Biochemist: The target is a DUF488 family protein from Glutamicibacter: MTEILIKRAYTEPSDHDGYRILVDRLWPRGLTKAALGLDQWAKSLAPSSELRKAWNHDTDQFEQFAAQYKDELNQNAAVDEFLELVDPMPTITLVYAARNEQANHAMVLREYLLEQLKLR
The starting nanobody, numbered sequentially, is: EVQLVESGGGLVQAGGSLRLSCAASGRTDGIQAMGWFRQAPGKERTFVARIFFRNDTTYYADSVKGRFTISRDNAKNTVYLQMNSLKPEDTAIYYCAATVQDEDLEVTTYWGQGTQVTVSS

Predicted complex (target, then binder):
Amino acid sequence: MTEILIKRAYTEPSDHDGYRILVDRLWPRGLTKAALGLDQWAKSLAPSSELRKAWNHDTDQFEQFAAQYKDELNQNAAVDEFLELVDPMPTITLVYAARNEQANHAMVLREYLLEQLKLR
Amino acid sequence: EVQLVESGGGLVQAGGSLRLSCAASGRTDGIQAMGWFRQAPGKERTFVARIFFRNDTTYYADSVKGRFTISRDNAKNTVYLQMNSLKPEDTAIYYCAATVQDEDLEVTTYWGQGTQVTVSS
Repeated sequence: MTEILIKRAYTEPSDHDGYRILVDRLWPRGLTKAALGLDQWAKSLAPSSELRKAWNHDTDQFEQFAAQYKDELNQNAAVDEFLELVDPMPTITLVYAARNEQANHAMVLREYLLEQLKLR
Repeated sequence: EVQLVESGGGLVQAGGSLRLSCAASGRTDGIQAMGWFRQAPGKERTFVARIFFRNDTTYYADSVKGRFTISRDNAKNTVYLQMNSLKPEDTAIYYCAATVQDEDLEVTTYWGQGTQVTVSS
């Protein structure tokens, strides 16, 4: 079963990262393509602009944000396409820019994708 | 835009072998990986094998490991699937697929028309 890691964009890439996917809508400030070492930029998997603006990184609202983001993912045809691509891979890494490593959309996406892979 | 043409399908007895080929043409400078999927009658299309062009890393579905081998021609955008020890349950339409990364690192999958493989007992 595919292992899904998450890693901040500003942390050095590792040989253990496998297939590296940026899951932000915006490119991380100050980083080059070479520095990021991405295999894919999957903007379509990021939260909508509307949801991102509604959530102001308030940890009290993180559970509400997570539920709304999962609702978006449930309706997002790009998820099935992405899972078909990565399912056979042993390791993938979701790359994100947000500072709060304990409450960010990459955590939510990771758990969602793992749940979907189990159902396949 | 990439076009994929499969060949090599056919009818073979159980225990036999076939070799499938897939040639990519068009705007092929961005092909990240090529591979094979298959679809049996009344079932969903499932992964068979993939090779990544950067380092020739290969992946296989558990059902074909040890029997099927994916390879490519280093000078061409052509991949091969050597299918050995074929079983009736390998009967399916086999589709070539290519994943193409563009300048913005977006990835698109292109599909061939498919080639029929039939394994009789």

Structural biologist: Every structure and binding outcome here is a prediction, with no measurements behind it.

Biochemist: What happens with the nanobody mutations Arg50Tyr/Gln101Leu?

Structural biologist: Arg50 in CDR2 and Gln101 in CDR3 hydrogen-bond to the target backbone at Leu85 and Asp39, respectively. Replacing both is predicted to weaken binding greatly. No reliable pose emerges, and neither mutation can be blamed alone.

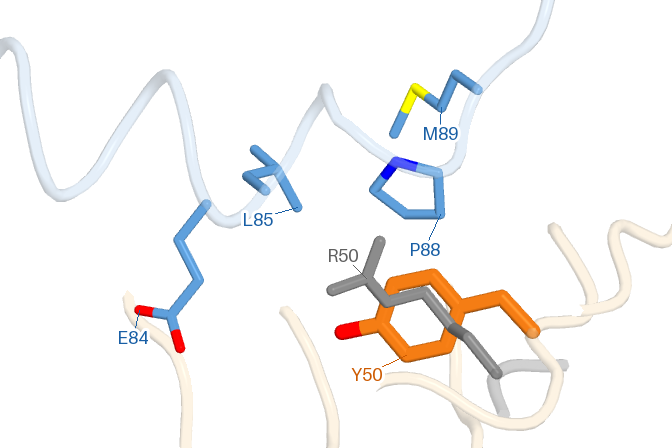
Arg50Tyr, with the old side chain gray, the new one orange, and target residues Glu84, Leu85, Pro88 and Met89 blue. These views use one predicted model apiece and draw its polar contacts as dashes; the text counts only contacts that most of the models share.

Biochemist: And Leu105Arg/Val107His, in CDR3?

Structural biologist: Leu105 nestles against the target's Trp27, Leu38 and Gln40 and pairs backbones with Trp41, while Val107 touches Gln40. Predicted affinity decreases sharply. The complex is uncertain, but polar replacements probably suit this largely hydrophobic patch poorly.

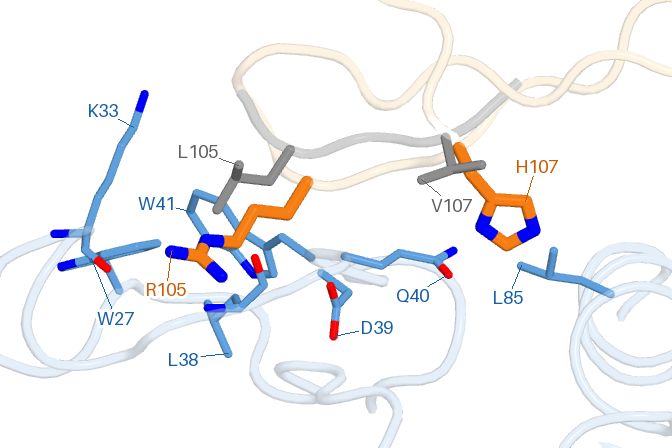
Leu105Arg/Val107His laid onto the earlier pose, near target Trp27, Leu38, Gln40 and Trp41.

Biochemist: What about Arg54Leu/Tyr59Leu, in CDR2?

Structural biologist: Arg54 forms a salt bridge with target Asp39, and Tyr59 rests on target Met89 and Pro90. Predicted binding is essentially unchanged, so the starting design stays. In a different pose, Leu54 meets target Lys33 and Leu38 through Gln40, and Leu59 meets Tyr19, Pro88 and Met89, perhaps offsetting the lost bridge.

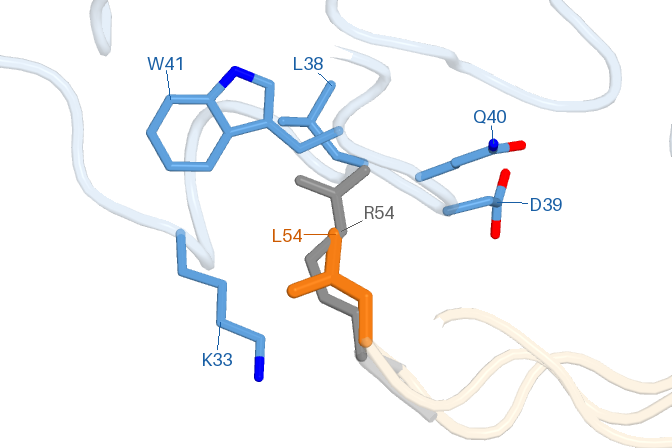
Arg54Leu near target Lys33 and Leu38 through Trp41, with the old binder laid onto the new pose.

Biochemist: And Arg54Lys/Tyr59Asn?

Structural biologist: The same salt bridge and packing are at stake. This variant comes out ahead in the prediction and becomes the best design so far. Lys54 keeps the bridge, while Asn59 only grazes target Pro88, Met89 and Pro90. These contacts don't reveal which mutation helps.

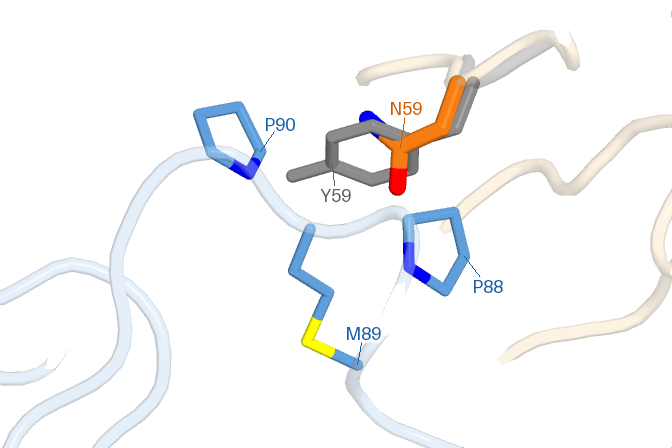
Tyr59Asn beside target Pro88, Met89 and Pro90.

Biochemist: On that background, what does Gln32Ile do in CDR1?

Structural biologist: Gln32 hydrogen-bonds to the target's Tyr19 and Asp39 backbone. The mutation is expected to reduce affinity. Isoleucine scarcely reaches Tyr19, and its side chain cannot form either bond, which likely explains the cost.

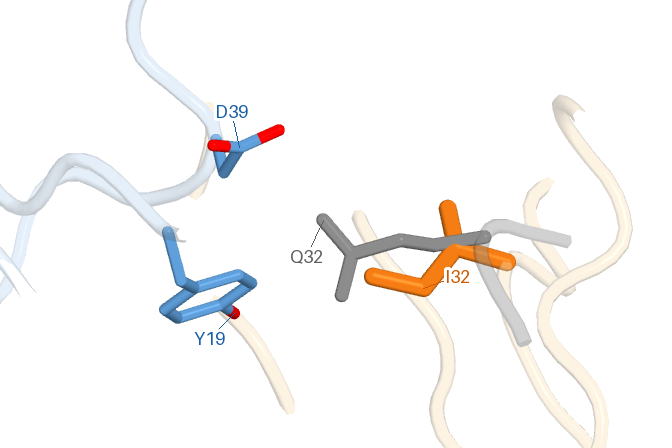
Gln32Ile beside target Tyr19 and Asp39.

Biochemist: How about Asp29Ser/Gln32Asn?

Structural biologist: Asp29, also in CDR1, has no stable target contact, while Gln32 makes those hydrogen bonds. Predicted binding is reduced. Ser29 stays unengaged, Asn32 only brushes target Asp39, and the binder's Lys54 loses its salt bridge. Asparagine may be too short, though its effect isn't isolated.

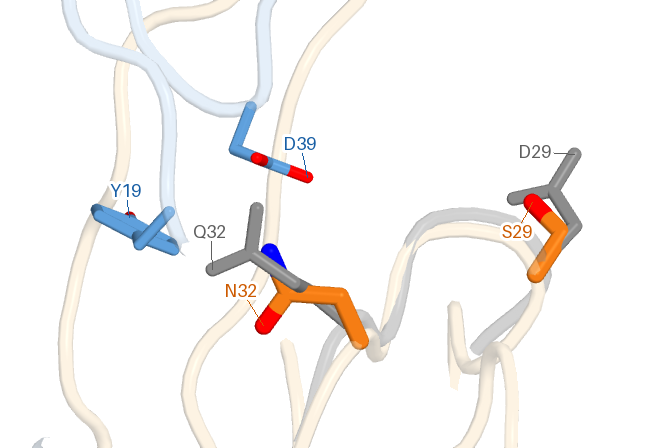
Asp29Ser/Gln32Asn with target Tyr19 and Asp39.

Biochemist: What does Leu105Ile do?

Structural biologist: Leu105 here lies against target Trp27, Leu38 and Trp41, keeping its backbone bond. The swap is predicted to weaken binding severely. No trustworthy pose remains, but branching nearer the backbone may fit badly, suggesting that hydrophobicity alone is insufficient.

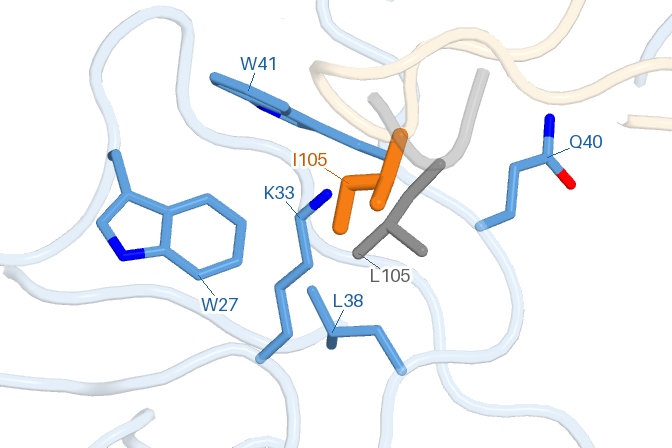
Leu105Ile among target Trp27, Lys33, Leu38, Gln40 and Trp41.

Biochemist: And Arg50Gly?

Structural biologist: Arg50 hydrogen-bonds to the backbone of target Leu85. With glycine, predicted affinity increases, making this the best design so far. Gly50 hardly touches target Pro88, but the binder's Ala33 now meets target Met89, and framework Phe37 and Phe47 reach target Asp87. Removing bulk may let the surfaces settle together, although Gln32 loses its bond to target Tyr19.

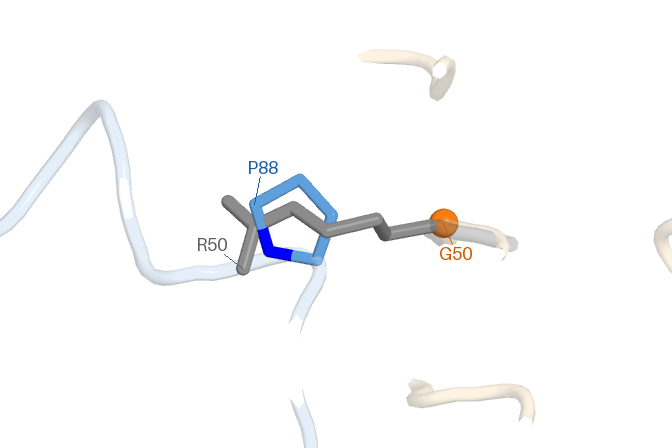
Arg50Gly near target Pro88, with the old binder laid onto the new pose.

Biochemist: What about Lys54Arg, restoring the starting residue?

Structural biologist: Lys54 now bonds to the target's Gly18 backbone as well as bridging to Asp39. The reversal comes out far behind in the prediction. Arginine keeps the bridge but lacks the Gly18 bond, and the binder's Ala33 and Phe37 lose packing. Lysine's smaller charged tip seems to fit this arrangement better.

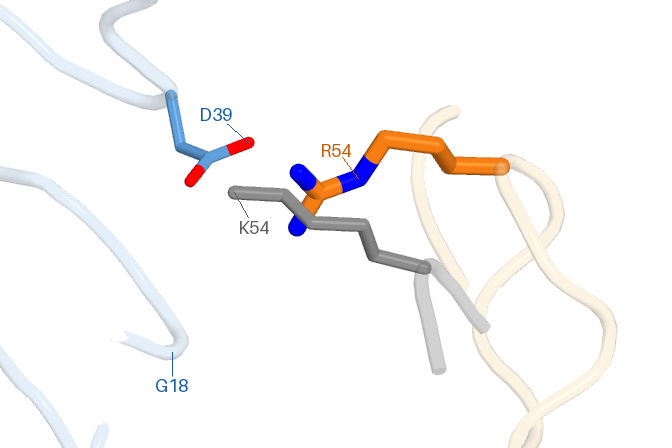
Lys54Arg beside target Gly18 and Asp39.

Biochemist: What happens with Glu103Tyr, in CDR3?

Structural biologist: Glu103 hydrogen-bonds through its backbone to target Lys33. The mutation is expected to enhance affinity and joins the best design so far. Tyr103 makes no lasting target contact, but the binder's Gln32 regains target Tyr19, and its Thr99 engages target Met89 and the Leu85 backbone. The benefit may be indirect, through the loop's shape.

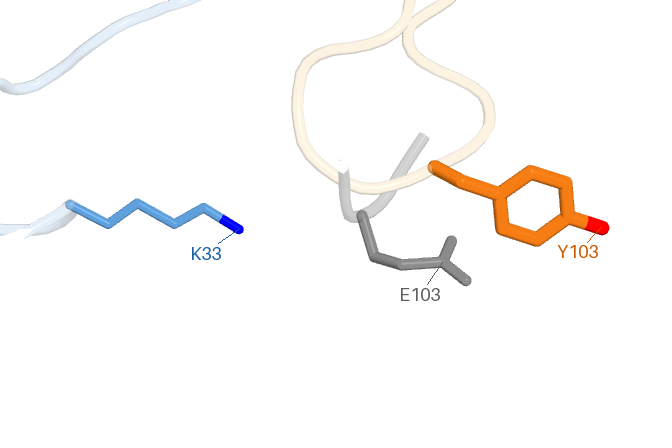
Glu103Tyr with target Lys33.

Biochemist: And Phe52Leu/Asn59Val, in CDR2?

Structural biologist: Phe52 covers target Gly18, Tyr19 and Met89. Asn59 by now hydrogen-bonds to target Thr2 and the Asp87 backbone, and touches Met89 and Pro90. Predicted binding is greatly reduced. The pose shifts, Leu52 disengages, and Val59 merely skims target Pro88. Lost aromatic packing and lost hydrogen bonds could both contribute.

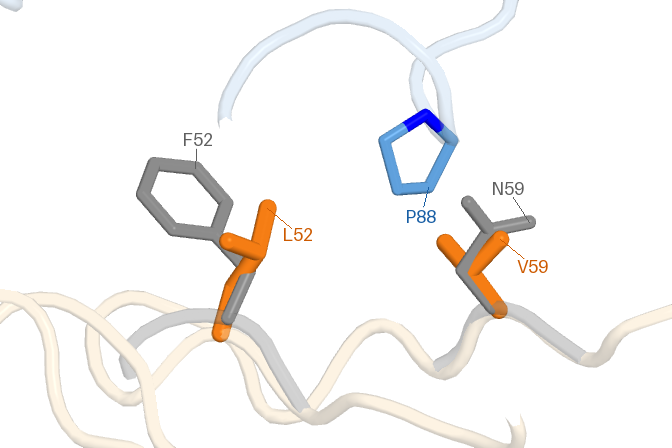
Phe52Leu/Asn59Val with target Pro88, the old binder laid onto the new pose.

Biochemist: How does Ala33Phe fare?

Structural biologist: Ala33, in CDR1, sits against target Pro88 and Met89. Predicted affinity decreases steeply. Phe33 retains only Pro88, and framework contacts with target Glu84 and Asp87 are lost, so the ring probably wedges the surfaces apart.

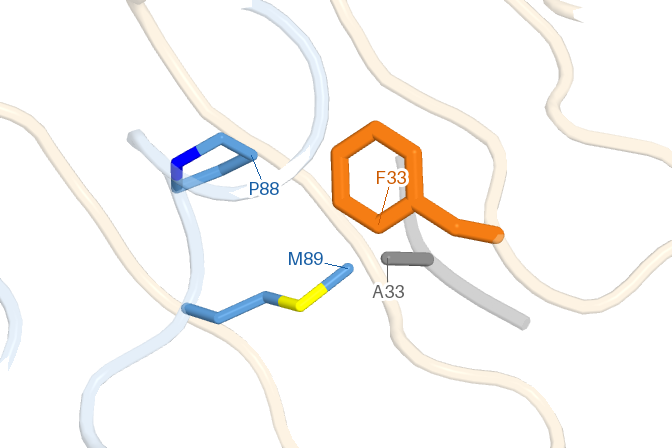
Ala33Phe beside target Pro88 and Met89.

Biochemist: What about Leu105Trp?

Structural biologist: Leu105 now contacts target Trp27, Lys33 and Leu38 through Trp41. Tryptophan is expected to reduce affinity drastically. There is no dependable pose to inspect, but together with isoleucine this suggests a site selective for leucine's size and shape.

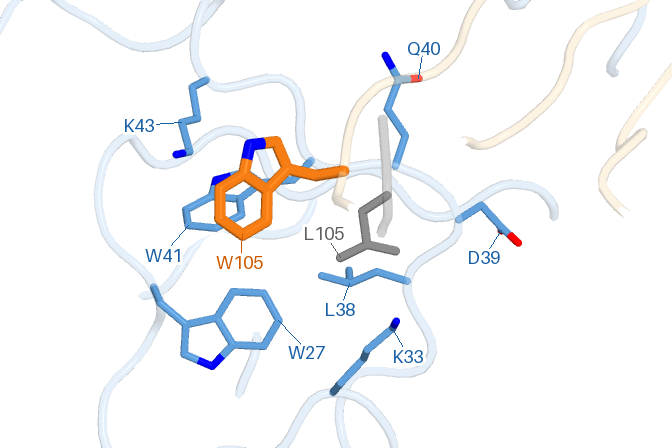
Leu105Trp laid onto the earlier pose, near target Trp27, Lys33, Leu38 through Trp41, and Lys43.

Biochemist: And Val107Ile?

Structural biologist: Val107 leans on target Gln40 and Leu85. The variant comes out behind in the prediction. Isoleucine keeps both contacts, but the binder's Gln32 loses its hydrogen bonds, and Ala33 leaves target Pro88. The extra carbon may nudge CDR1 out of position.

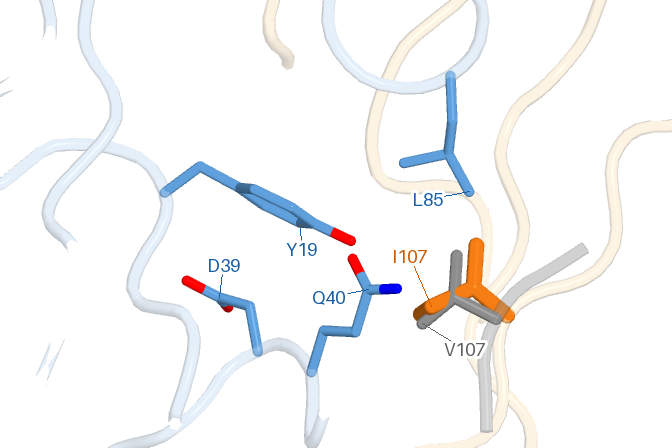
Val107Ile with target Tyr19, Asp39, Gln40 and Leu85.

Biochemist: What does Gly50Phe do?

Structural biologist: Gly50 has only glancing contact with target Pro88. Phenylalanine is predicted to weaken binding. It packs against Pro88, as the binder's Phe37 and Phe52 now do, but Ala33 loses its packing and Phe37 leaves target Asp87. Filling the space apparently displaces more useful contacts.

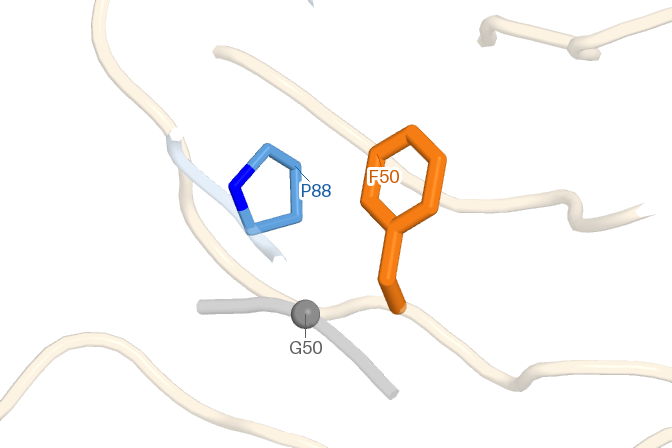
Gly50Phe beside target Pro88.

Biochemist: And Phe52Leu/Thr58Ile?

Structural biologist: Phe52 lies over target Gly18, Tyr19 and Met89, while Thr58, also in CDR2, just brushes target Pro90. This pair comes out far behind in the prediction. Neither new residue holds a target contact, and the binder's Ala33 loses its packing. Both variants containing Phe52Leu point to the ring's importance, though neither isolates it.

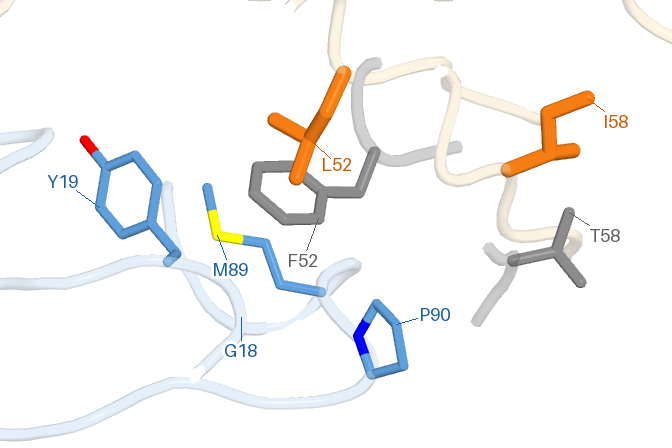
Phe52Leu/Thr58Ile with target Gly18, Tyr19, Met89 and Pro90.

Biochemist: Which design is best overall?

Structural biologist: The one carrying Arg50Gly/Arg54Lys/Tyr59Asn/Glu103Tyr. Its predicted binding is greatly improved over the start, and its interface is confidently modelled. Its sequence is: EVQLVESGGGLVQAGGSLRLSCAASGRTDGIQAMGWFRQAPGKERTFVAGIFFKNDTTNYADSVKGRFTISRDNAKNTVYLQMNSLKPEDTAIYYCAATVQDYDLEVTTYWGQGTQVTVSS

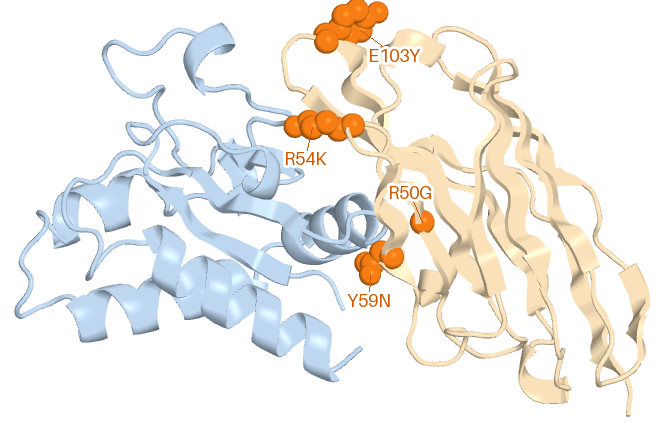
The final complex, with the target pale blue, the binder pale orange, and side chains that differ from the start as orange spheres.

Biochemist: So what does this target want from a binder?

Structural biologist: The predictions favor leucine at binder position 105, fitted against target Trp27, Leu38 and Trp41, with a compact valine at 107. Around target Gly18, Tyr19 and Asp39, they favor glutamine at binder position 32 for hydrogen bonding, lysine at 54 for a salt bridge and a backbone bond, and probably an aromatic ring at 52.

Along the target's Glu84 to Pro90 stretch, they favor small binder residues at 33 and 50, which seem to let framework Phe37 and Phe47 pack closely. The binder's Asn59 and Thr99 add hydrogen bonds there, though neither is tested alone, and its Tyr103 appears to help indirectly.

The changes to avoid, by these predictions, are added bulk at 33, 50 or 107, loss of glutamine's hydrogen bonds at 32, and reshaping the side chain at 105. Even swaps as conservative as Leu105Ile and Lys54Arg can carry a large predicted cost.